Q: The target is a histidine kinase from Sulfitobacter: MIDWLKINSLRDEIGKDDFPEVVEIFIEEVAEMISGLPPKGSRDTLGADLHALKGSALNLGFADFANLCQIGETRAANGDAAGIELEPILKCYEESKNAFLSGLENGKLT
The starting antibody Fv, numbered sequentially along each chain, is: VH: EVQLVESGGGLIQPGGSLRLSCVVSGFTLFYFSMSWIRQAPGKGLEWVSVIILFSRTYYADSVKGRFTISRDSSQNTLYLQMNSLRAEDTAVYYCARLLRSSTAWGQGTLVTVSS VL: DIQMTQSPSPLSASVGDRVTITCQASQDINRYLNWYQQKPGKAPKLLIHDATTLQAGVPSRFSGSGSGTDFTFTISSLQPEDIATYYCQQIASYILTFGGGTKVEIK

In silico complex, binder last:
């Protein structure tokens, strides 16, 4: 679900003092992207939206969420944007976010 | 230490194009929101553009469709491509990393748009 | 976009005076407002972040207050080295708008 080695590497690249604010910005950005998905957003752009979310997920180490975004992106590329089930993708995001935030609080970073 | 160094400013005729560069050091560019801010001679600060995480970009209305912010993370360089330049684009252009609790600014590079 | 209205502009005061600069946002920005000092030929310098938090190394005569739409920046006792232009900036949005600036001069 969460690639903690990726998150430790991210913290080292960003710097310890800046990491909390950068993480907050990451979460806010992902939340904004999610709020623009259907039904509020259009399925016409859903492939591009899932591509962007996949990139975000990989940078945060949200491995399972990134995989579901990839599957959805591939379906959109094959002309089946209408058939993409968003509920499992959004559920995976919420679970990944909760595990990530809990892991930060419980000292998963070194 | 965080450093930002702008370059690429100069004199250009109206309708011309310039690309500004901002080379950064002391941090990895990709993970931070990066902004261009300009200041016309004797005027206030005007936000121009931002590139945030995952290459999402935002622009001031006065530059939309003419300016493009981008970055090359492998060279730790932020860019501002300025097309269809107008006299009102004359300003010192700053690149900046603007976190809520800390800021870093470059020295600025002057762009003059004049016949 | 969130508009920032800053006043007064300009401002003249004597050394030792209490100087007050206000900034009004066109919508609620919580406490997400920064105050900058800019001296001629220099890039802006952050003095106060999140409306009230003083940056390290900034003299205690500088302070900020407010939340929501109305913000105040104060110099409790103006010093000669405080001659500068002061800007508020909202940071509630990725579109980072500035106030028009307040040039502070010694009378």
């Amino acid at each position: 679900m969460i690639d903690w080695l990726k998150i430790n590497s991210l913290r080292d690249e960003i710097g310890k003092d800046d990491f909390p604010e950068v993480v907050e910005i990451f979460i806010e950005e992902v939340a904004e992207m999610i709020s623009g998905l259907p039904p509020k957003g259009s399925r016409d752009t859903l492939g591009a939206d899932l591509h962007a979310l996949k990139g975000s997920a990989l940078n945060l180490g949200f491995a399972d969420f990134a995989n579901l975004c990839q599957i959805g992106e591939t379906r959109a590329a094959n002309g089946d944007a209408a058939g993409i089930e968003l509920e499992p993708i959004l559920k995976c995001y919420e679970e990944s976010k909760n595990a990530f935030l809990s892991g930060l609080e419980n000292g998963k970073l070194t | 230490e965080v450093q930002l160094v702008e370059s690429g400013g100069g004199l250009i005729q109206p309708g011309g194009s310039l690309r500004l560069s901002c080379v950064v050091s002391g941090f990895t560019l990709f993970y931070f929101s990066m902004s261009w801010i300009r200041q016309a001679p004797g005027k206030g600060l005007e936000w121009v553009s931002v590139i945030i995480l995952f290459s999402r970009t935002y622009y001031a209305d006065s530059v939309k469709g003419r300016f493009t912010i981008s970055r090359d993370s492998s060279q730790n360089t932020l860019y501002l491509q300025m097309n269809s330049l107008r006299a009102e684009d004359t300003a010192v252009y700053y690149c900046a990393r603007l976190l809520r609790s800390s800021t870093a600014w470059g020295q600025g590079t002057l762009v003059t748009v004049s016949s | 976009d969130i508009q920032m209205t800053q006043s007064p502009s300009p401002l003249s005061a004597s050394v030792g005076d209490r100087v007050t600069i206000t900034c009004q946002a066109s919508q609620d920005i919580n406490r997400y407002l920064n105050w900058y000092q800019q001296k001629p030929g220099k890039a802006p310098k952050l003095l106060i972040h999140d409306a009230t938090t003083l940056q390290a190394g900034v003299p205690s005569r500088f302070s900020g207050s407010g939340s929501g739409t109305d913000f105040t920046f104060t110099i409790s006792s103006l010093q000669p080295e405080d001659i500068a232009t002061y800007y508020c900036q909202q940071i509630a949005s990725y579109i980072l708008t500035f106030g028009g600036g307040t040039k502070v001069e010694i009378k």

A: None of these binders has been made or tested; structures and outcomes alike are computed.

Q: Hypothetically, would heavy-chain F32W and L99Y make binding worse or better?

A: Worse, by prediction. Heavy-chain Phe32 rests against target Ile14, Asp18 and Val22, and heavy-chain Leu99 against Asp18 and Glu21. The larger rings may crowd this patch, but the variant has no reliable pose to confirm it.

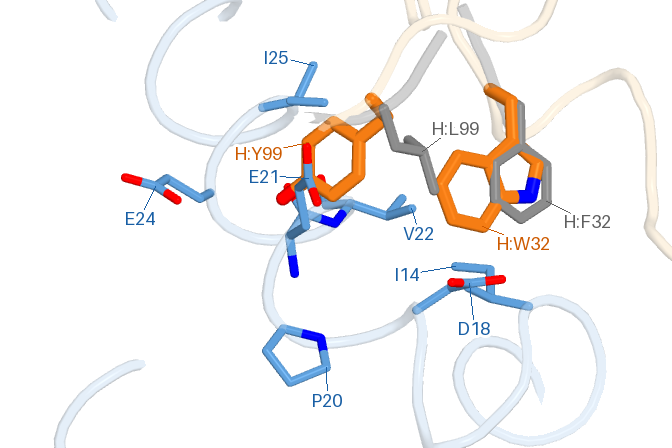
Heavy-chain F32W and L99Y overlaid on the earlier pose near target Ile14, Asp18 and Glu21, with old side chains gray, new ones orange and target residues blue. In every panel, a dashed line is a polar contact in that particular model; the text follows the consensus of the predictions, so the two can differ.

Q: True or false: heavy-chain F54L with light-chain I91M would favor binding.

A: True, as modelled, and this becomes the running best. Heavy-chain Phe54 lies against target Phe26, Gly55, Ser56 and Asn59. Leucine instead meets Glu29, Val30 and Met33, a plausible fit for an aliphatic side chain. Target Glu29 gains hydrogen bonds from heavy-chain Ser33 and the backbones of Leu53 and Leu54, while losing one from light-chain Tyr94. Light-chain position 91 makes no lasting contact either way, though neither mutation is isolated.

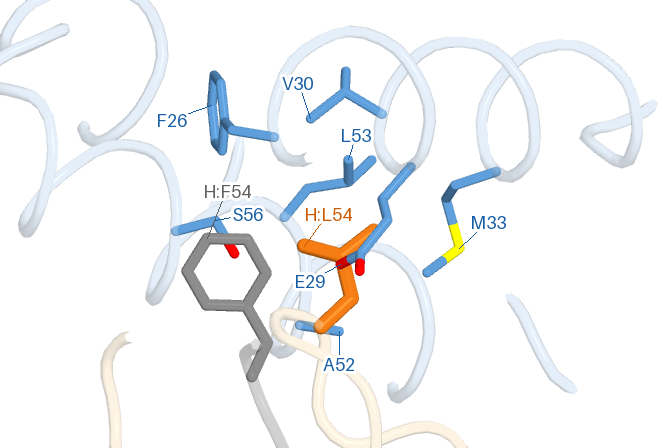
Heavy-chain F54L near target Phe26, Glu29, Val30 and Met33.

Q: Would heavy-chain L99K disrupt binding?

A: Yes, predicted binding weakens. Lysine keeps leucine's contact with target Glu21 and forms a salt bridge with Asp18. However, hydrogen bonds from heavy-chain Ser33 to target Glu29 and from the heavy-chain Ser101 backbone to target Glu21 disappear. The new charge pair apparently cannot make up for them.

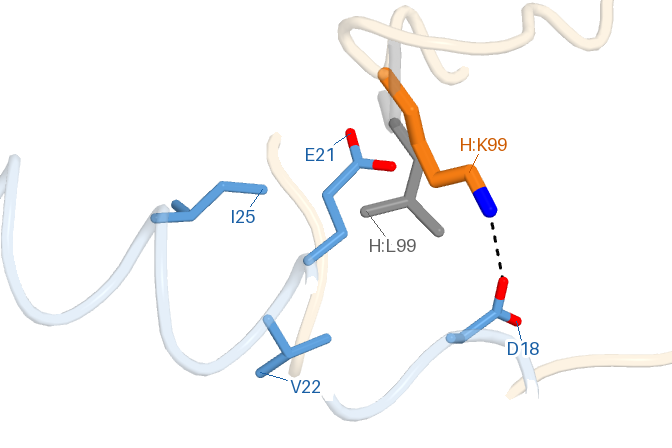
Heavy-chain L99K near target Asp18 and Glu21.

Q: Would heavy-chain L53W and R100P make binding worse or better?

A: Far worse, in the prediction, with no dependable pose. Heavy-chain Leu53 sits against target Phe26 and Glu29, where tryptophan may be too bulky. Heavy-chain Arg100 hydrogen-bonds to target Glu21 through its backbone, and proline has no amide hydrogen to donate. Either could be responsible.

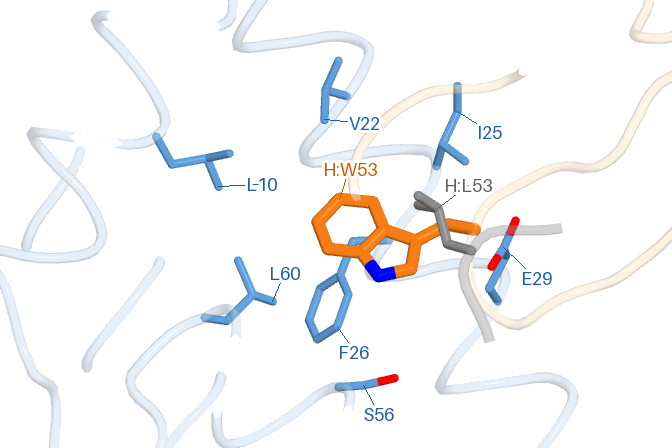
Heavy-chain L53W near target Phe26 and Glu29.

Q: True or false: heavy-chain L53R and L54F would favor binding.

A: False; they are expected to disfavor it. Heavy-chain Arg53 still touches target Phe26, but the restored Phe54 lies on target Gly55 and Ser56 instead of Val30 and Met33. Both positions lose their packing and backbone hydrogen bonds with target Glu29, suggesting that the leucine pair seats this loop better.

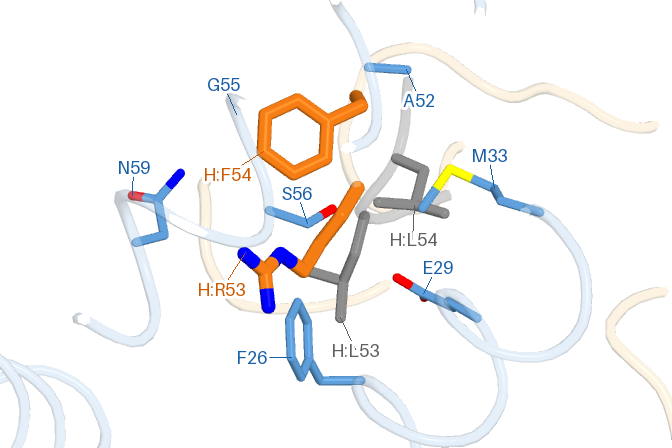
Heavy-chain L53R and L54F near target Phe26, Glu29 and Ser56.

Q: Would heavy-chain Y31D disrupt binding?

A: No, it enhances predicted binding and is carried forward. Tyrosine covers target Leu10, Glu13 and Ile14; aspartate keeps only Ile14 and brings a like charge close to Glu13. Heavy-chain Thr28 now leans on target Glu13, while heavy-chain Ser33 loses its hydrogen bond to target Glu29. These contacts do not readily explain the gain.

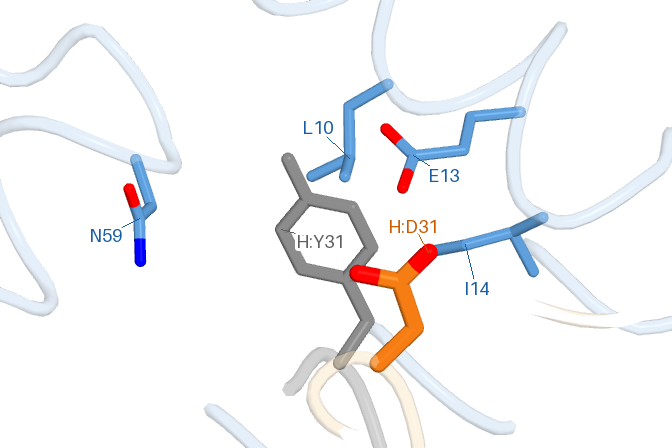
Heavy-chain Y31D near target Leu10, Glu13 and Ile14.

Q: Hypothetically, do heavy-chain T28S and L99P help or hurt?

A: They hurt predicted binding badly, leaving the pose uncertain. Heavy-chain Thr28 touches and hydrogen-bonds to target Glu13; serine keeps the hydroxyl but drops a methyl. Proline removes heavy-chain Leu99's reach toward target Asp18 and Glu21 and may distort the loop.

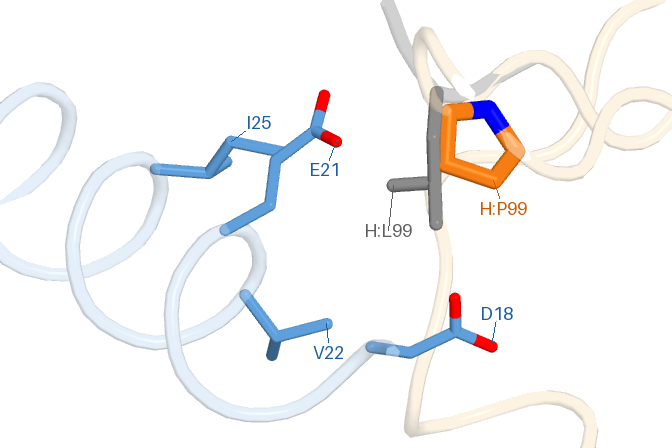
Heavy-chain L99P overlaid on the earlier pose near target Asp18 and Glu21.

Q: True or false: heavy-chain D31S and I52Y would favor binding.

A: False; computed binding is much poorer. Heavy-chain Asp31 and Ile52 sit against target Ile14 and Glu29, respectively, whereas serine only grazes Leu10 and Val22, and tyrosine only brushes Ile25 and Glu29. Heavy-chain Leu53 also loses its packing on target Ile25 and Glu29. New contacts, including a salt bridge from heavy-chain Arg56 to target Glu32, apparently cannot offset the looser fit.

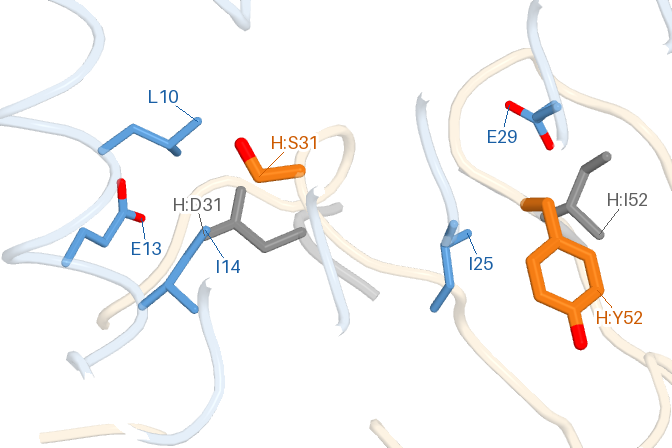
Heavy-chain D31S and I52Y near target Ile14, Ile25 and Glu29.

Q: Would heavy-chain S101Y with light-chain Y94H disrupt binding?

A: Yes, severely, by prediction, and no trustworthy pose emerges. Heavy-chain Ser101 holds target Glu21 with backbone and side-chain hydrogen bonds, which a bulky ring might disturb. Light-chain Tyr94 rests on target Glu29, which the shorter histidine might miss.

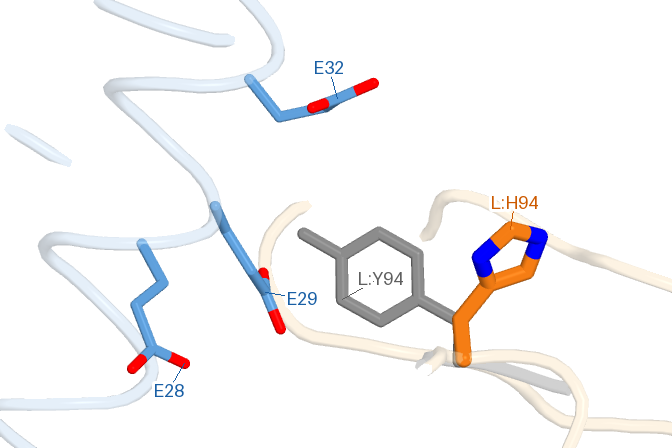
Light-chain Y94H overlaid on the earlier pose near target Glu28, Glu29 and Glu32.

Q: Would heavy-chain S33N and S101R make binding worse or better?

A: Better, as modelled, and both join the running best. Heavy-chain Ser33 only skims target Ile25 and Glu29, while the longer asparagine hydrogen-bonds to Glu29. Heavy-chain Arg101 gives up serine's side-chain bond to target Glu21 but keeps the backbone one, and its positive charge may suit this acidic helix. Their shares of the gain are unknown.

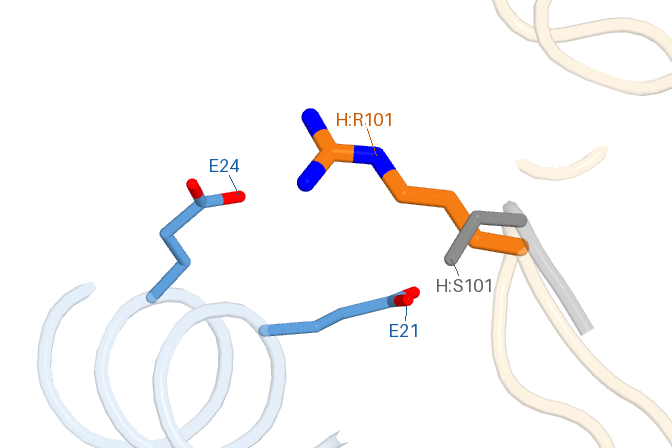
Heavy-chain S101R near target Glu21 and Glu24.

Q: True or false: heavy-chain T28A and R100E would favor binding.

A: False; predicted binding falls sharply, with no credible pose. Alanine lacks the hydroxyl heavy-chain Thr28 offers target Glu13. Heavy-chain Arg100 forms salt bridges with target Glu24 and Glu28, so glutamate there would probably turn attraction into repulsion.

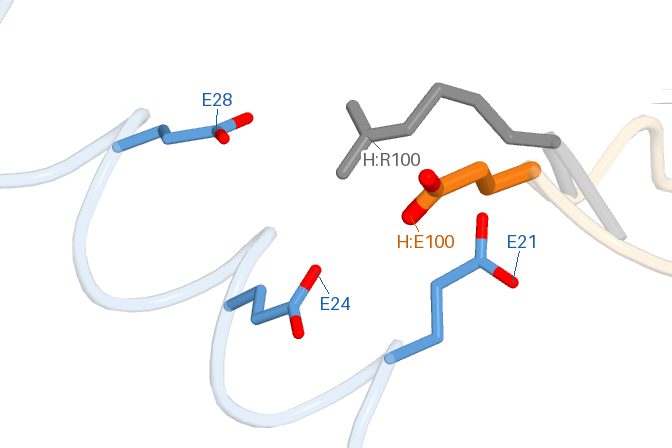
Heavy-chain R100E overlaid on the earlier pose near target Glu21, Glu24 and Glu28.

Q: Would heavy-chain N33I and L99N disrupt binding?

A: Yes, a large loss is predicted. Isoleucine cannot supply heavy-chain Asn33's hydrogen bond to target Glu29, and asparagine may cover target Asp18 and Glu21 less well than heavy-chain Leu99. Without a settled pose, both explanations are tentative.

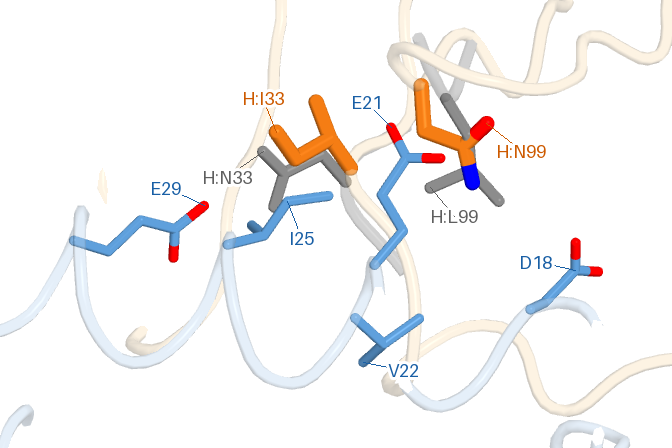
Heavy-chain N33I and L99N overlaid on the earlier pose near target Asp18, Glu21 and Glu29.

Q: Hypothetically, would heavy-chain D31H and N33P make binding worse or better?

A: Better, by prediction, and both are kept. Heavy-chain His31 replaces a like-charge encounter with target Glu13 with a hydrogen bond, keeps Ile14 and adds Leu10. Heavy-chain Pro33 trades the hydrogen bond to target Glu29 for packing on Ile25, so that bond appears dispensable. Together these changes seem to outweigh two lost links, heavy-chain Thr28 to target Glu13 and heavy-chain Arg100 to target Glu24.

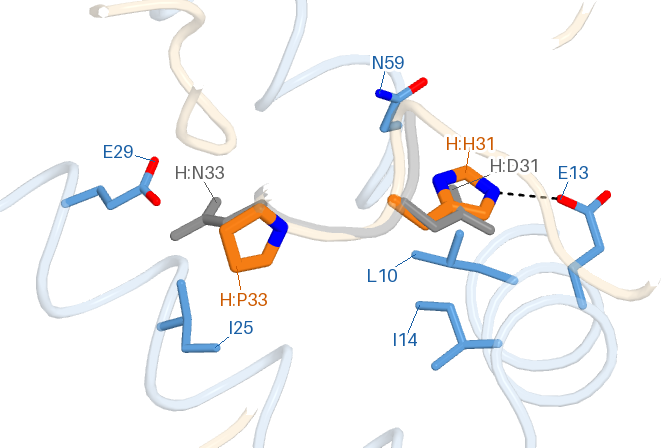
Heavy-chain D31H and N33P near target Leu10, Glu13, Ile14 and Ile25.

Q: True or false: heavy-chain R97P and R101S would favor binding.

A: False; expected binding is far weaker and the pose unresolved. Heavy-chain Arg97 pairs with target Asp18, and heavy-chain Arg101 now pairs with target Glu21 and Glu24. Both charges go. Earlier designs tolerate heavy-chain Ser101, which casts more suspicion on the proline without proving it responsible.

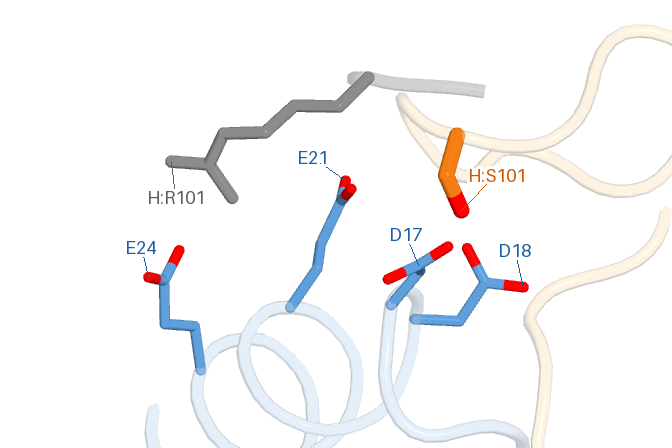
Heavy-chain R101S overlaid on the earlier pose near target Glu21 and Glu24.

Q: Would heavy-chain L53P and L99D disrupt binding?

A: Yes, heavily, in the prediction, with no convincing pose. Heavy-chain Leu53 nestles against target Ile25, Phe26 and Glu29, and proline could not donate its backbone hydrogen bond to Glu29. Aspartate in place of heavy-chain Leu99 would face target Asp18 and Glu21, probably repelling both.

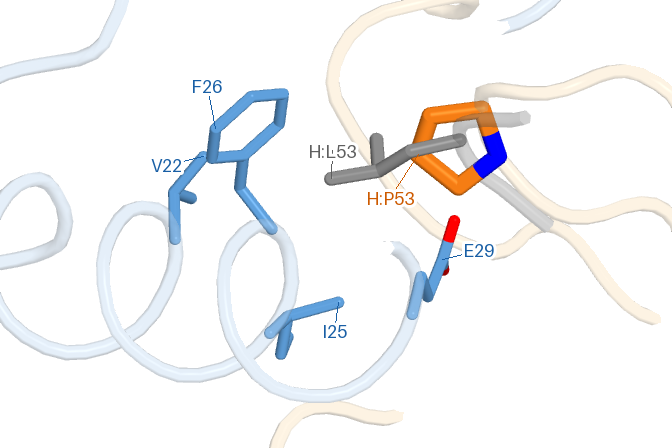
Heavy-chain L53P near target Ile25, Phe26 and Glu29.

Q: Would heavy-chain R56M and L99Y make binding worse or better?

A: Far worse, as computed. Heavy-chain Met56 keeps arginine's contact with target Met33 but loses its salt bridge to Asp49. Heavy-chain Tyr99 touches target Glu21 and Ile25, rather than Asp18 and Glu21 as leucine does. Either the missing charge or the shifted packing could account for the drop.

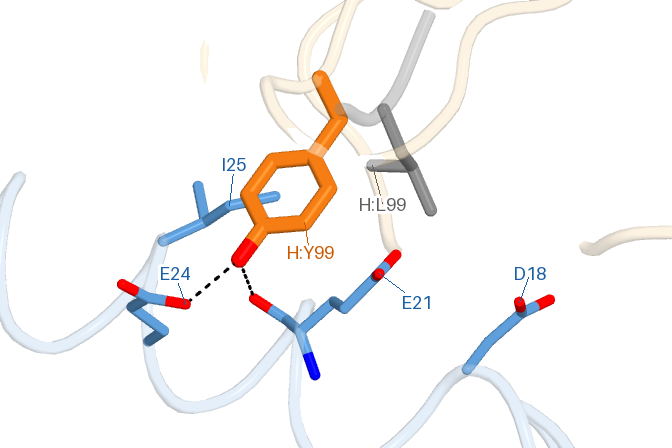
Heavy-chain L99Y near target Asp18, Glu21 and Ile25.

Q: Which design comes out best overall?

A: The one carrying heavy-chain Y31H, S33P, F54L and S101R with light-chain I91M. It has a confidently modelled interface and is predicted to bind far better than the start.

Its sequence is: VH: EVQLVESGGGLIQPGGSLRLSCVVSGFTLFHFPMSWIRQAPGKGLEWVSVIILLSRTYYADSVKGRFTISRDSSQNTLYLQMNSLRAEDTAVYYCARLLRRSTAWGQGTLVTVSS VL: DIQMTQSPSPLSASVGDRVTITCQASQDINRYLNWYQQKPGKAPKLLIHDATTLQAGVPSRFSGSGSGTDFTFTISSLQPEDIATYYCQQMASYILTFGGGTKVEIK

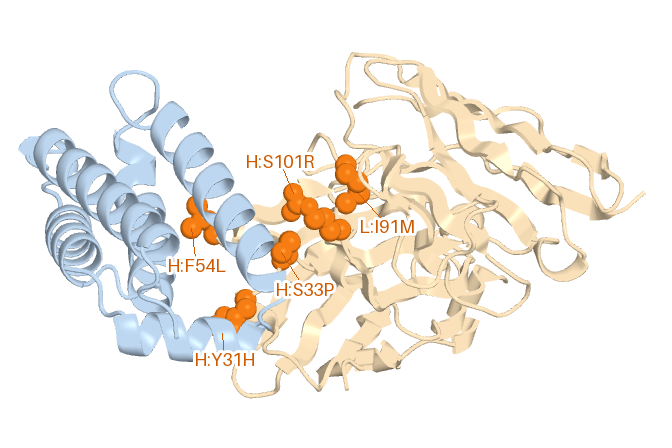
The whole final complex, with the target pale blue, the binder pale orange and side chains that differ from the start as orange spheres.

Q: What does this target want from a binder?

A: The predictions favor close nonpolar packing bordered by positive charge. Heavy-chain His31 and Phe32 cover the patch around target Ile14, and heavy-chain Pro33 meets target Ile25. Heavy-chain Leu53 and Leu54 span target Phe26, Val30 and Met33 while their backbones hydrogen-bond to Glu29, which heavy-chain Ile52 and light-chain Tyr94 also touch. Arginines suit heavy-chain positions 56, 97, 100 and 101, facing target Asp49, Asp18, Glu28 and the Glu21/Glu24 pair, respectively. Heavy-chain position 99 favors leucine, even over a salt-bridging lysine.

The predictions discourage larger rings at heavy-chain 32, 52, 53 and 99, acids at 99 and 100, and proline at 53, 97, 99 and 100. Those warnings come from paired mutations, so each is provisional.